User: The target is nucleoside 2-deoxyribosyltransferase from Actinomycetospora.

Target sequence: MRRTAYVASPYGFAESTRHFYDQRLLPLVRAHVDVIDPWVVDLPPGDDPAQRWLALGDVHLAAIAERADLVVACLDQEPPDNGTVVEVAWAAAHGRPVVAYRGDQRQGGEEGLSYNLMIGAAVRRSGGVEVATLEDLDRALARLAA

Starting antibody Fv, numbered sequentially along each chain: VH: QVQLQESGPGLVKPSETLSLTCTVSGFSIRGLPWHWVRQAPGKGLEWLGVIRGNGRQRYNTPFTSRLTISVDTSKNQFSLKLSSVTAADTAVYYCARQSFTALDHWGQGTLVTVSS VL: EIVLTQSPDFQSVTPKEKVTITCRASQSVDENLHWYQQKPDQSPKLLIKHASELESGIPSRFSGSGSGTDFTLTINSLEAEDAATYYCQQYFLGLSTFGQGTKLEIK

Computed backbone of the complex, before any changes:
Amino acid sequence: MRRTAYVASPYGFAESTRHFYDQRLLPLVRAHVDVIDPWVVDLPPGDDPAQRWLALGDVHLAAIAERADLVVACLDQEPPDNGTVVEVAWAAAHGRPVVAYRGDQRQGGEEGLSYNLMIGAAVRRSGGVEVATLEDLDRALARLAA
Amino acid sequence: QVQLQESGPGLVKPSETLSLTCTVSGFSIRGLPWHWVRQAPGKGLEWLGVIRGNGRQRYNTPFTSRLTISVDTSKNQFSLKLSSVTAADTAVYYCARQSFTALDHWGQGTLVTVSS
Amino acid sequence: EIVLTQSPDFQSVTPKEKVTITCRASQSVDENLHWYQQKPDQSPKLLIKHASELESGIPSRFSGSGSGTDFTLTINSLEAEDAATYYCQQYFLGLSTFGQGTKLEIK
């Protein structure tokens, strides 16, 4: 049975990053594993917009905790996207290895760190890895799929 | 308090299937990964595999053809089946809970002897 | 597969001595290396998690250090009850392995 990856990213927010997401990132991930793409999940029904958005958050958190075998987390941007960071921490706490992809060259963390130390600690405690290129992402996913 | 308890037959004949169940109390099996580890008499610990509440599993490579780990969330249990056993499969079998990457709670272990 | 090699396999020690056990991984596991104590006829017990974090209820004479490939378990001022077999264990990308074990006996 193929493993399933939840793909945590902010890339659906912008036209340029959506093209990268759809044309480069998702096809690469799908070559190794099945994908849970949070960007294609409809907003749950309801009368209160805030409650509907929180319900969508619950759907995503449940997908990680109940359906995903691993998480691919896109930690571009400075600072990294809040939602993505929460998904990383949630995955780590639920024993899902996180493959953290950050191609962003800005050093937004403490000395020697690409981003905040807490994000790095969560990725490490997940038993996962940080990668900076699509080539290294491909290699990491091949190891996980094996 | 989280407790794990292995159960199953202590004696299995060669070529048959070894079958064990781990009953978890004090914690929902759905939340974390669960492991089987064994230890032959006088030998070290050997990791067998892991399962999650969604039924997805991963096995140590030598066991992929003989090992099945399954979960029953309604009973808060997970199980081990090892087919085509030989005397080399005689061991104490442990179940354990994963927290992050460590195994923080272990069952007491159950000896399974493979003998004619 | 990541192989963990412990040293020594066996050590006879005197009470109150400092004891050092090593574990070397065939490739980096970052800090995802854990130490267990197993006394005769008992289940393994988690001592040290994530290379250096003392598990709740474990005496402070136990400590761990290292990251990447080289890890050390230290027992400062050994007590008789520390006679046991010690195992390291790693987890990387969803797979786990144990070291072969280190048996400590009291002289």

All structures and binding effects discussed here are computed predictions, not measurements.

What does heavy-chain Gly31→Trp + light-chain Leu93→Tyr do?

Reply: It is predicted to diminish binding sharply. Light-chain Leu93 rests against target Leu144 and forms a backbone hydrogen bond with target Gly127, while heavy-chain Gly31 only grazes target His94 and Arg96. The larger rings may crowd these sites, but the mutant has no reliable bound model, and neither mutation can be blamed alone.

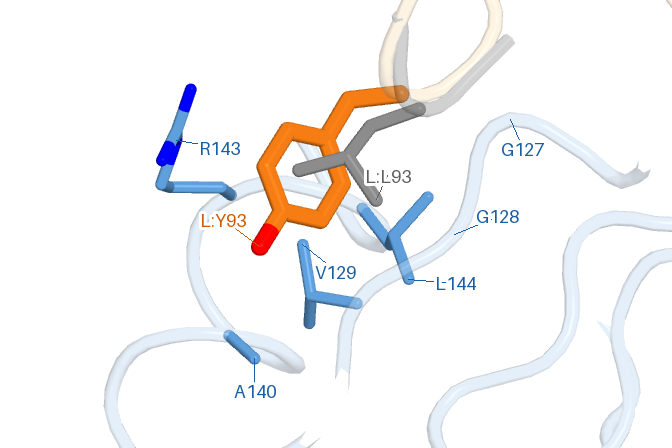
Light-chain Leu93→Tyr, with the old side chain gray, the new one orange, and target residues including Gly127 and Leu144 blue. Here and below, any dashes link polar atoms that lie close in one sampled model; the text goes by what most predictions agree on, which may be fewer bonds.

User: What about heavy-chain Arg52→His + Phe100→Glu?

Reply: This pair is also predicted to diminish binding greatly. Arg52 hydrogen-bonds to the backbone of target Gly95, and Phe100 lies against target Ala92, Ala93 and Arg125. The new contacts are uncertain, though a charged glutamate seems a poor substitute for a ring covering alanines.

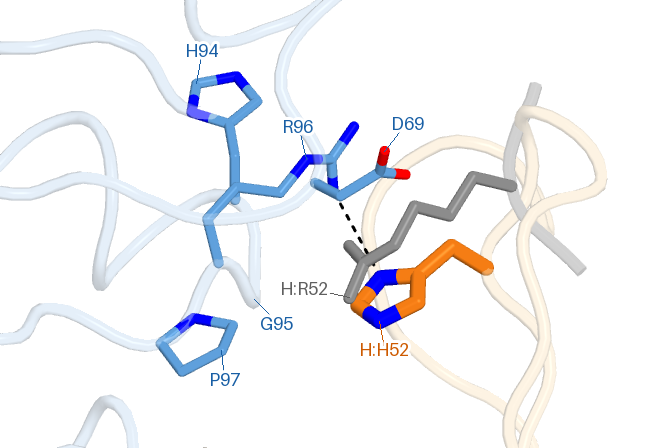
Heavy-chain Arg52→His near target Asp69, Gly95 and Arg96.

User: And light-chain Asp30→Tyr?

Reply: Predicted binding is much diminished. Aspartate sits against target Arg124, where its negative charge may be helpful. With tyrosine, the antibody cannot be placed reliably, so the cause remains unclear.

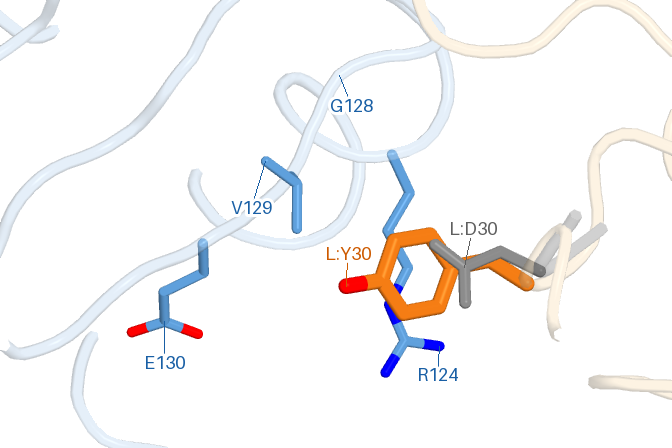
Light-chain Asp30→Tyr beside target Arg124, Val129 and Glu130.

User: How does heavy-chain Arg56→Gln fare?

Reply: It is predicted to diminish binding severely. Arg56 touches target Met1, forms a salt bridge with target Asp69, and hydrogen-bonds to the target's Thr4 and Arg2 backbone. Neutral glutamine cannot keep the salt bridge and may offer nothing in exchange, although its placement is unresolved.

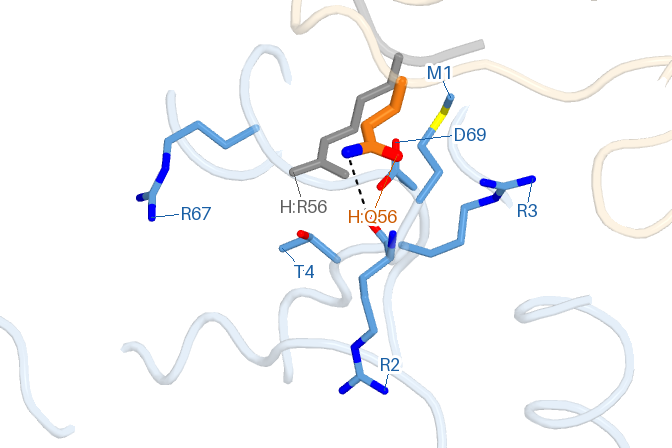
Heavy-chain Arg56→Gln among target Met1, Arg2, Thr4 and Asp69.

User: What happens with light-chain Phe92→Val?

Reply: Binding is predicted to diminish steeply. The phenylalanine ring makes a hydrophobic contact with target Val129. Valine is also hydrophobic but may be too short to span the gap; there is no dependable structure to confirm this.

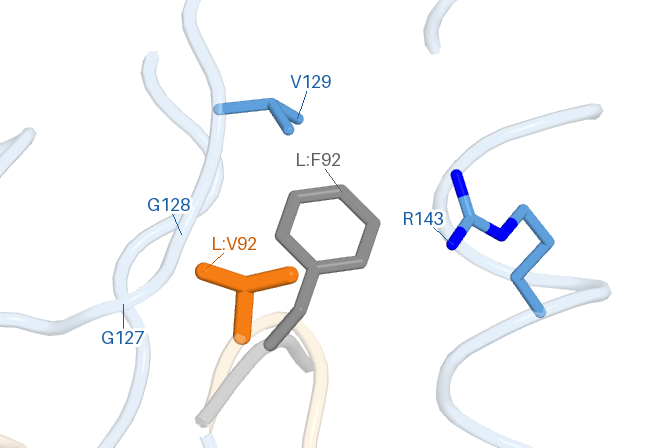
Light-chain Phe92→Val near target Gly128, Val129 and Arg143.

User: What does heavy-chain Phe100→Thr do?

Reply: It is predicted to diminish binding greatly, leaving the bound arrangement uncertain. This time the ring covering target Ala92, Ala93 and Arg125 is the only thing replaced. That suggests the patch needs a broad nonpolar surface, which neither threonine nor the earlier glutamate supplies.

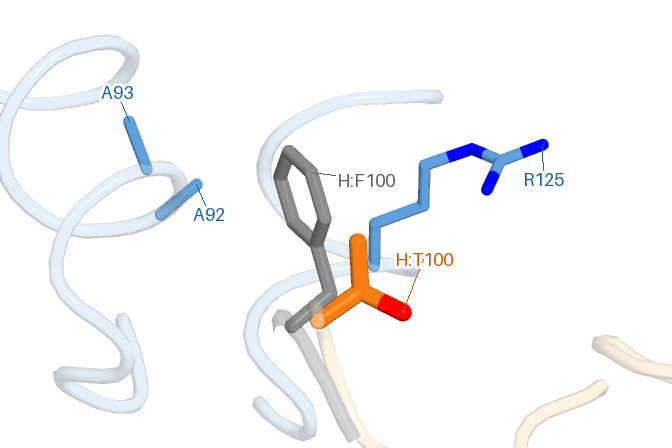
Heavy-chain Phe100→Thr facing target Ala92, Ala93 and Arg125.

User: And light-chain Glu53→Ala?

Reply: This mutation is predicted to diminish binding heavily, so the starting design is still the incumbent. Glu53 forms a salt bridge with target Arg125, which alanine cannot do. No trustworthy complex emerges, but losing that charge pair is a likely cause.

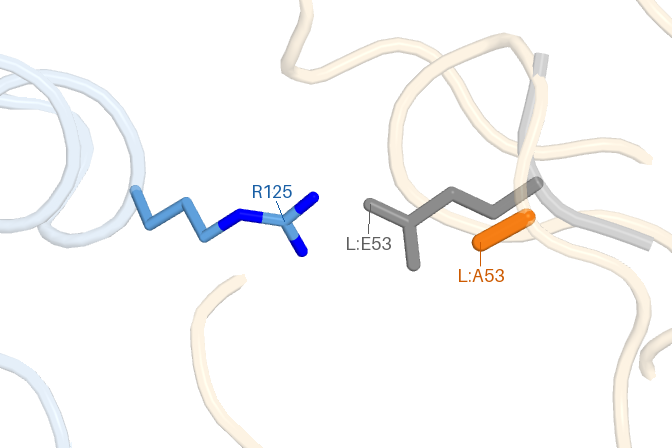
Light-chain Glu53→Ala opposite target Arg125.

User: What about heavy-chain Gly31→Thr + Gln57→Ala?

Reply: Together they are predicted to boost binding, and this mutant becomes the incumbent. Where glycine only skimmed the surface, Thr31 rests on target Ala65 and hydrogen-bonds through its backbone to target Arg96. Gln57 hardly reached target Arg3, whereas the Ala57 backbone hydrogen-bonds to it.

Elsewhere, heavy-chain Arg56 loses its hydrogen bond to target Thr4, and heavy-chain Arg58 loses its bond to the target Leu144 backbone. The loops seem to settle differently, with gains outweighing losses, but the credit cannot be divided between the mutations.

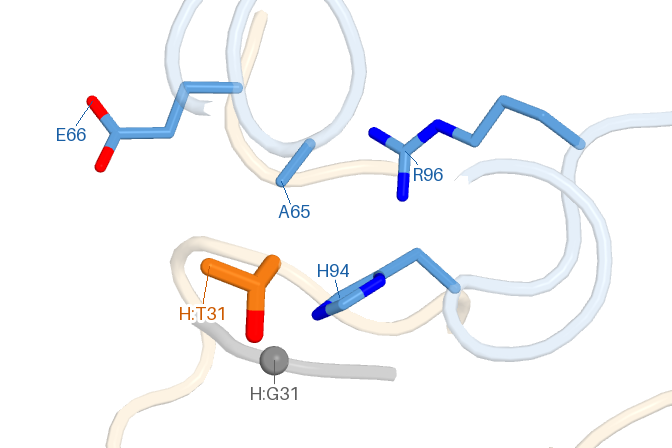
Heavy-chain Gly31→Thr near target Ala65, His94 and Arg96.

User: On that background, what does light-chain Phe92→Leu + Leu93→Asn do?

Reply: Predicted binding diminishes drastically. In the incumbent, Phe92 covers target Val129, and Leu93 nestles against target Gly128, Arg143 and Leu144. Shrinking the first and making the second polar plausibly erodes this hydrophobic contact, though the mutant's own fit is undetermined.

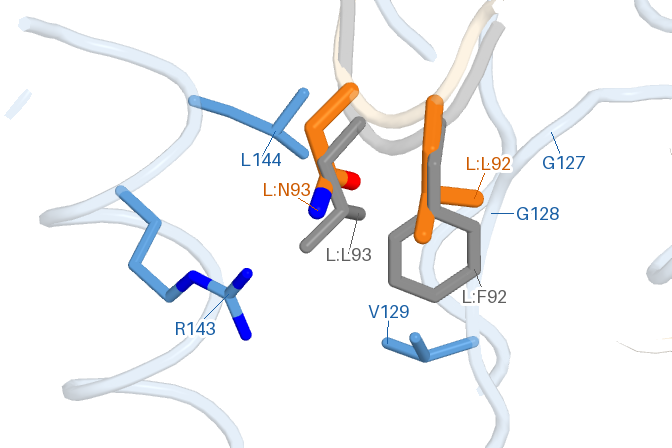
Light-chain Phe92→Leu + Leu93→Asn, overlaid on the incumbent's pose near target Val129, Arg143 and Leu144.

User: How about light-chain Glu31→Asp?

Reply: It is predicted to diminish binding, so glutamate stays. Aspartate keeps the salt bridge to target Arg124 and also lies against that residue, while light-chain Tyr91 gains contact with target Gly127. These contacts do not explain the decline.

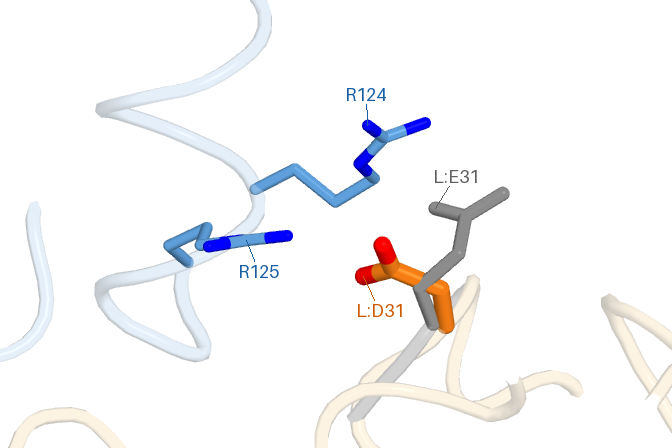
Light-chain Glu31→Asp beside target Arg124 and Arg125.

User: What comes of heavy-chain Thr101→Ile + light-chain Leu93→Ile?

Reply: The combination is predicted to diminish binding sharply. Heavy-chain Thr101 only brushes target Arg125, Ser126 and Gly127, while light-chain Leu93 bonds backbone to backbone with that same glycine. Extra bulk at the first site, or branching nearer the backbone at the second, could disturb this fit. Without a credible bound model, both remain guesses.

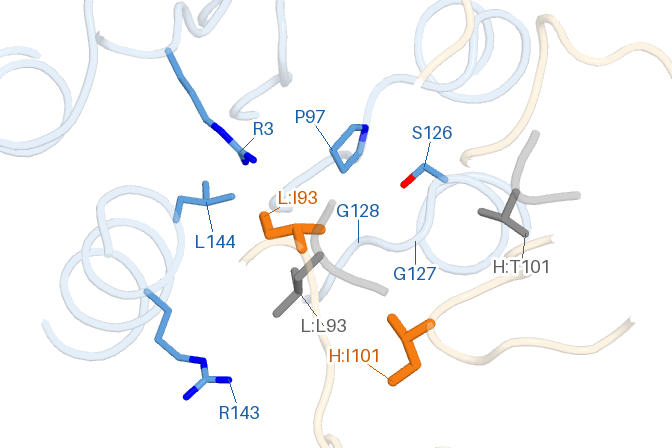
Light-chain Leu93→Ile + heavy-chain Thr101→Ile around target Ser126, Gly127 and Leu144.

User: And heavy-chain Thr31→Glu + Leu32→Tyr?

Reply: Binding is predicted to diminish greatly. Thr31 fits against target Ala65, and Leu32 against target His94. Both replacements are larger and may push the loop away, but their positions cannot be established.

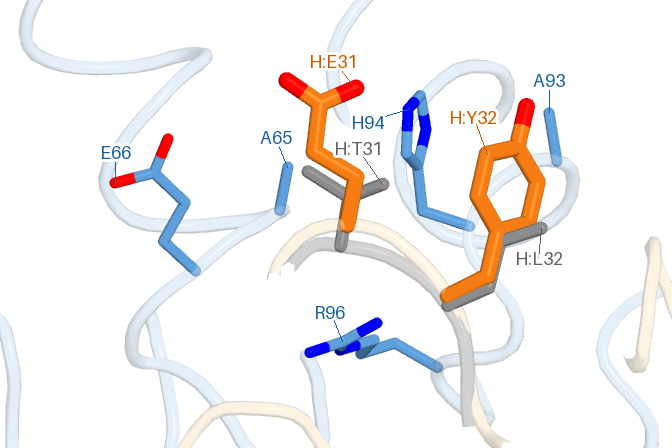
Heavy-chain Thr31→Glu + Leu32→Tyr near target Ala65, Glu66 and His94.

User: What about heavy-chain Thr31→Asp + light-chain Asp30→Phe?

Reply: This mutant is predicted to diminish binding severely. It puts a charge where threonine meets target Ala65, close to the target's acidic Glu66, and removes an acid beside target Arg124. Either change could be unfavorable, and the modelled complex is too uncertain to separate them.

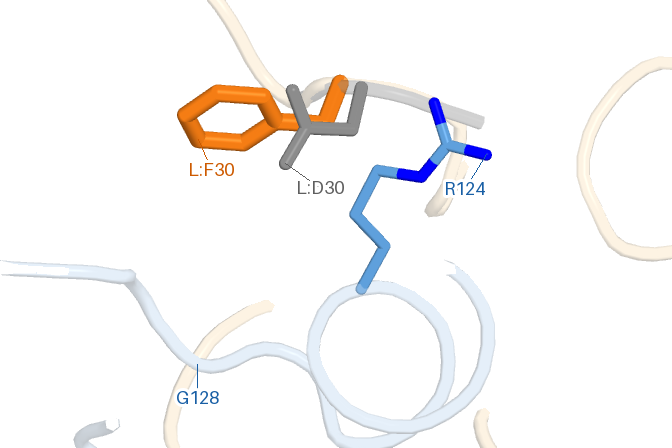
Light-chain Asp30→Phe, overlaid on the incumbent's pose beside target Arg124 and Gly128.

User: How does heavy-chain Arg52→His + light-chain Asn32→Ser fare?

Reply: Predicted binding is strongly diminished. Both original residues hydrogen-bond to the target's backbone, heavy-chain Arg52 at Gly95 and light-chain Asn32 at Arg124. The shorter replacements may fall out of reach, though no firm structure shows it. His52 has appeared only alongside other mutations, so its own effect is unknown.

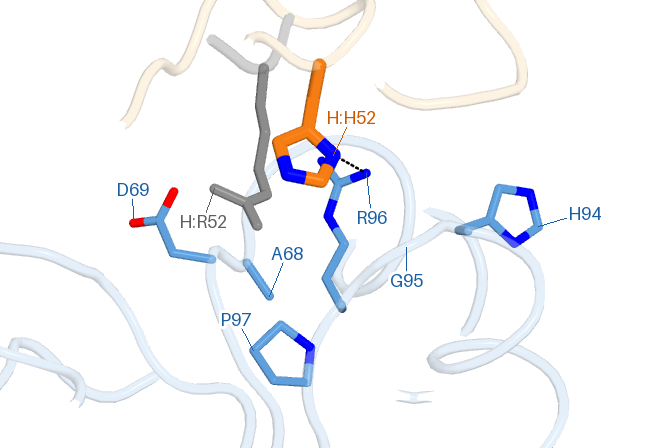
Heavy-chain Arg52→His among target Asp69, Gly95 and Arg96.

User: What does heavy-chain Arg58→Val + light-chain Asp30→Trp do?

Reply: It is predicted to leave binding about unchanged, and the incumbent stays. Heavy-chain Arg58 touches target Arg3 and Leu144 and hydrogen-bonds to the target Arg143 backbone. Valine keeps only a glancing contact with Arg3, although it removes a positive charge from beside that arginine.

Light-chain Trp30 extends aspartate's contact with target Arg124 across Val123, Gly128, Val129 and Glu130, and the light-chain Leu93 backbone gains a hydrogen bond to target Arg3. Gains and losses may cancel. Despite the tyrosine and phenylalanine results, a ring can evidently fit at light-chain position 30 in this setting.

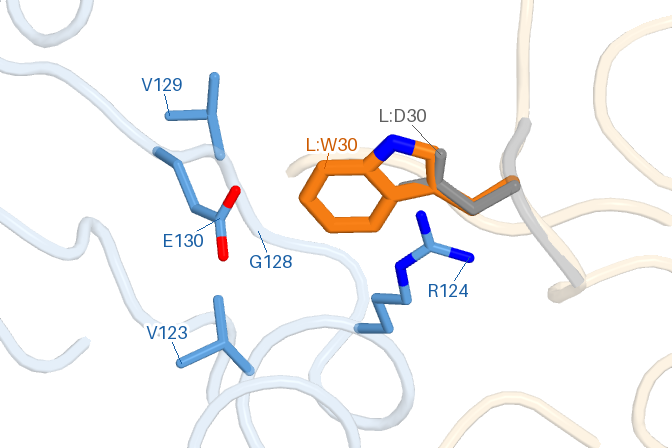
Light-chain Asp30→Trp with target Val123, Arg124, Gly128, Val129 and Glu130.

User: And heavy-chain Arg58→Lys + light-chain Asn32→Phe?

Reply: The pair is predicted to diminish binding steeply, with no convincing bound arrangement. Lysine keeps arginine's charge but may miss its hydrogen bond to the target Arg143 backbone. Phenylalanine adds bulk and cannot make asparagine's bond to the target Arg124 backbone. Either could contribute.

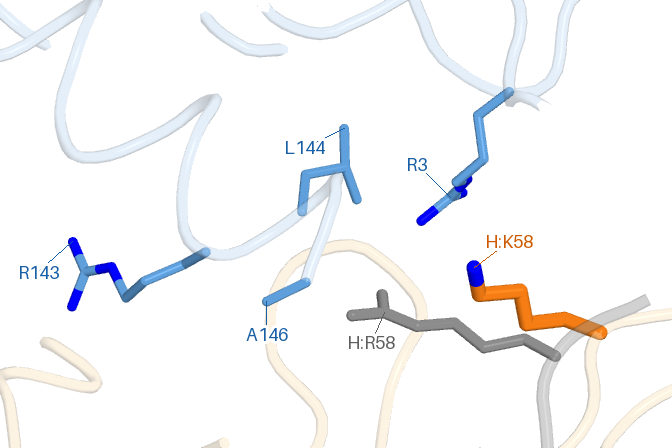
Heavy-chain Arg58→Lys near target Arg3, Arg143 and Leu144.

User: What happens with heavy-chain Arg56→Asn?

Reply: It is predicted to boost binding greatly, making this mutant the incumbent. Asparagine stays against target Met1 and Asp69, exchanges the Asp69 salt bridge for a hydrogen bond, and gives up the bond to the target Arg2 backbone. In this model, Asp69 also forms a salt bridge with heavy-chain Arg52 and a hydrogen bond with heavy-chain Asn54.

A compact amide may let these neighbors gather around the target's acid. Glutamine's opposite result suggests that removing the charge is not enough, though it is both longer and was tried before the mutations at heavy-chain positions 31 and 57.

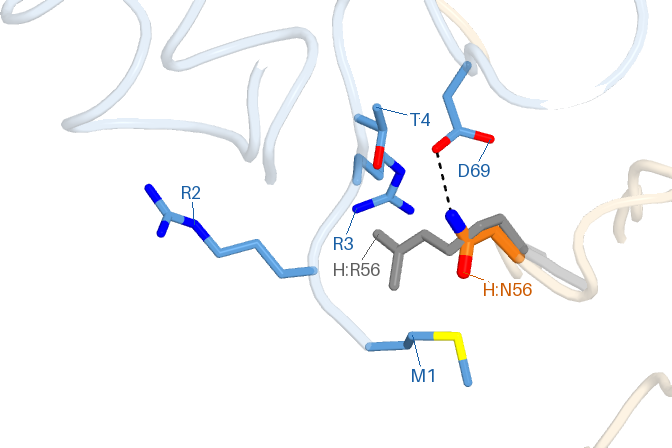
Heavy-chain Arg56→Asn beside target Met1, Arg2 and Asp69.

User: Which design comes out best overall?

Reply: The one carrying heavy-chain Gly31→Thr + Arg56→Asn + Gln57→Ala, with the light chain unchanged. It is predicted to bind far better than the start.

Its sequence: VH: QVQLQESGPGLVKPSETLSLTCTVSGFSIRTLPWHWVRQAPGKGLEWLGVIRGNGNARYNTPFTSRLTISVDTSKNQFSLKLSSVTAADTAVYYCARQSFTALDHWGQGTLVTVSS VL: EIVLTQSPDFQSVTPKEKVTITCRASQSVDENLHWYQQKPDQSPKLLIKHASELESGIPSRFSGSGSGTDFTLTINSLEAEDAATYYCQQYFLGLSTFGQGTKLEIK

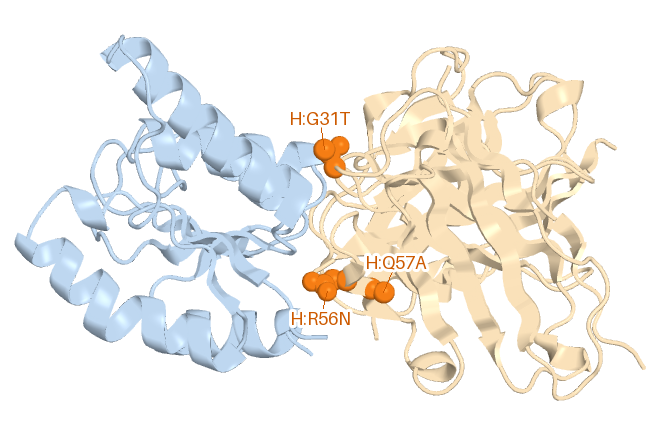
The whole final complex, with the target pale blue, the antibody pale orange, and side chains that differ from the start as orange spheres.

User: What does this target want from a binder?

Reply: The predictions favor large hydrophobic side chains at heavy-chain Phe100, over target Ala92 and Ala93, and at light-chain Phe92, over target Val129. Light-chain Leu93 against target Leu144 also looks worth keeping, though it was changed only in pairs. The target's Arg124 and Arg125 are best met by light-chain Glu31 and Glu53, with light-chain Asn32 bonding to the target backbone.

Around target Asp69, the favored arrangement is polar, combining heavy-chain Arg52, Asn54 and a short Asn56. Small residues at heavy-chain Thr31 and Ala57 are favored together, their backbones bonding to target Arg96 and Arg3.

The predictions argue against shrinking those phenylalanines, removing the acid at light-chain 53, shortening it at light-chain 31, or placing tyrosine at light-chain 30. Bulky or acidic residues at heavy-chain 31 are suspect, on paired evidence only. Similar chemistry is no guarantee here, because side-chain length appears to matter as well.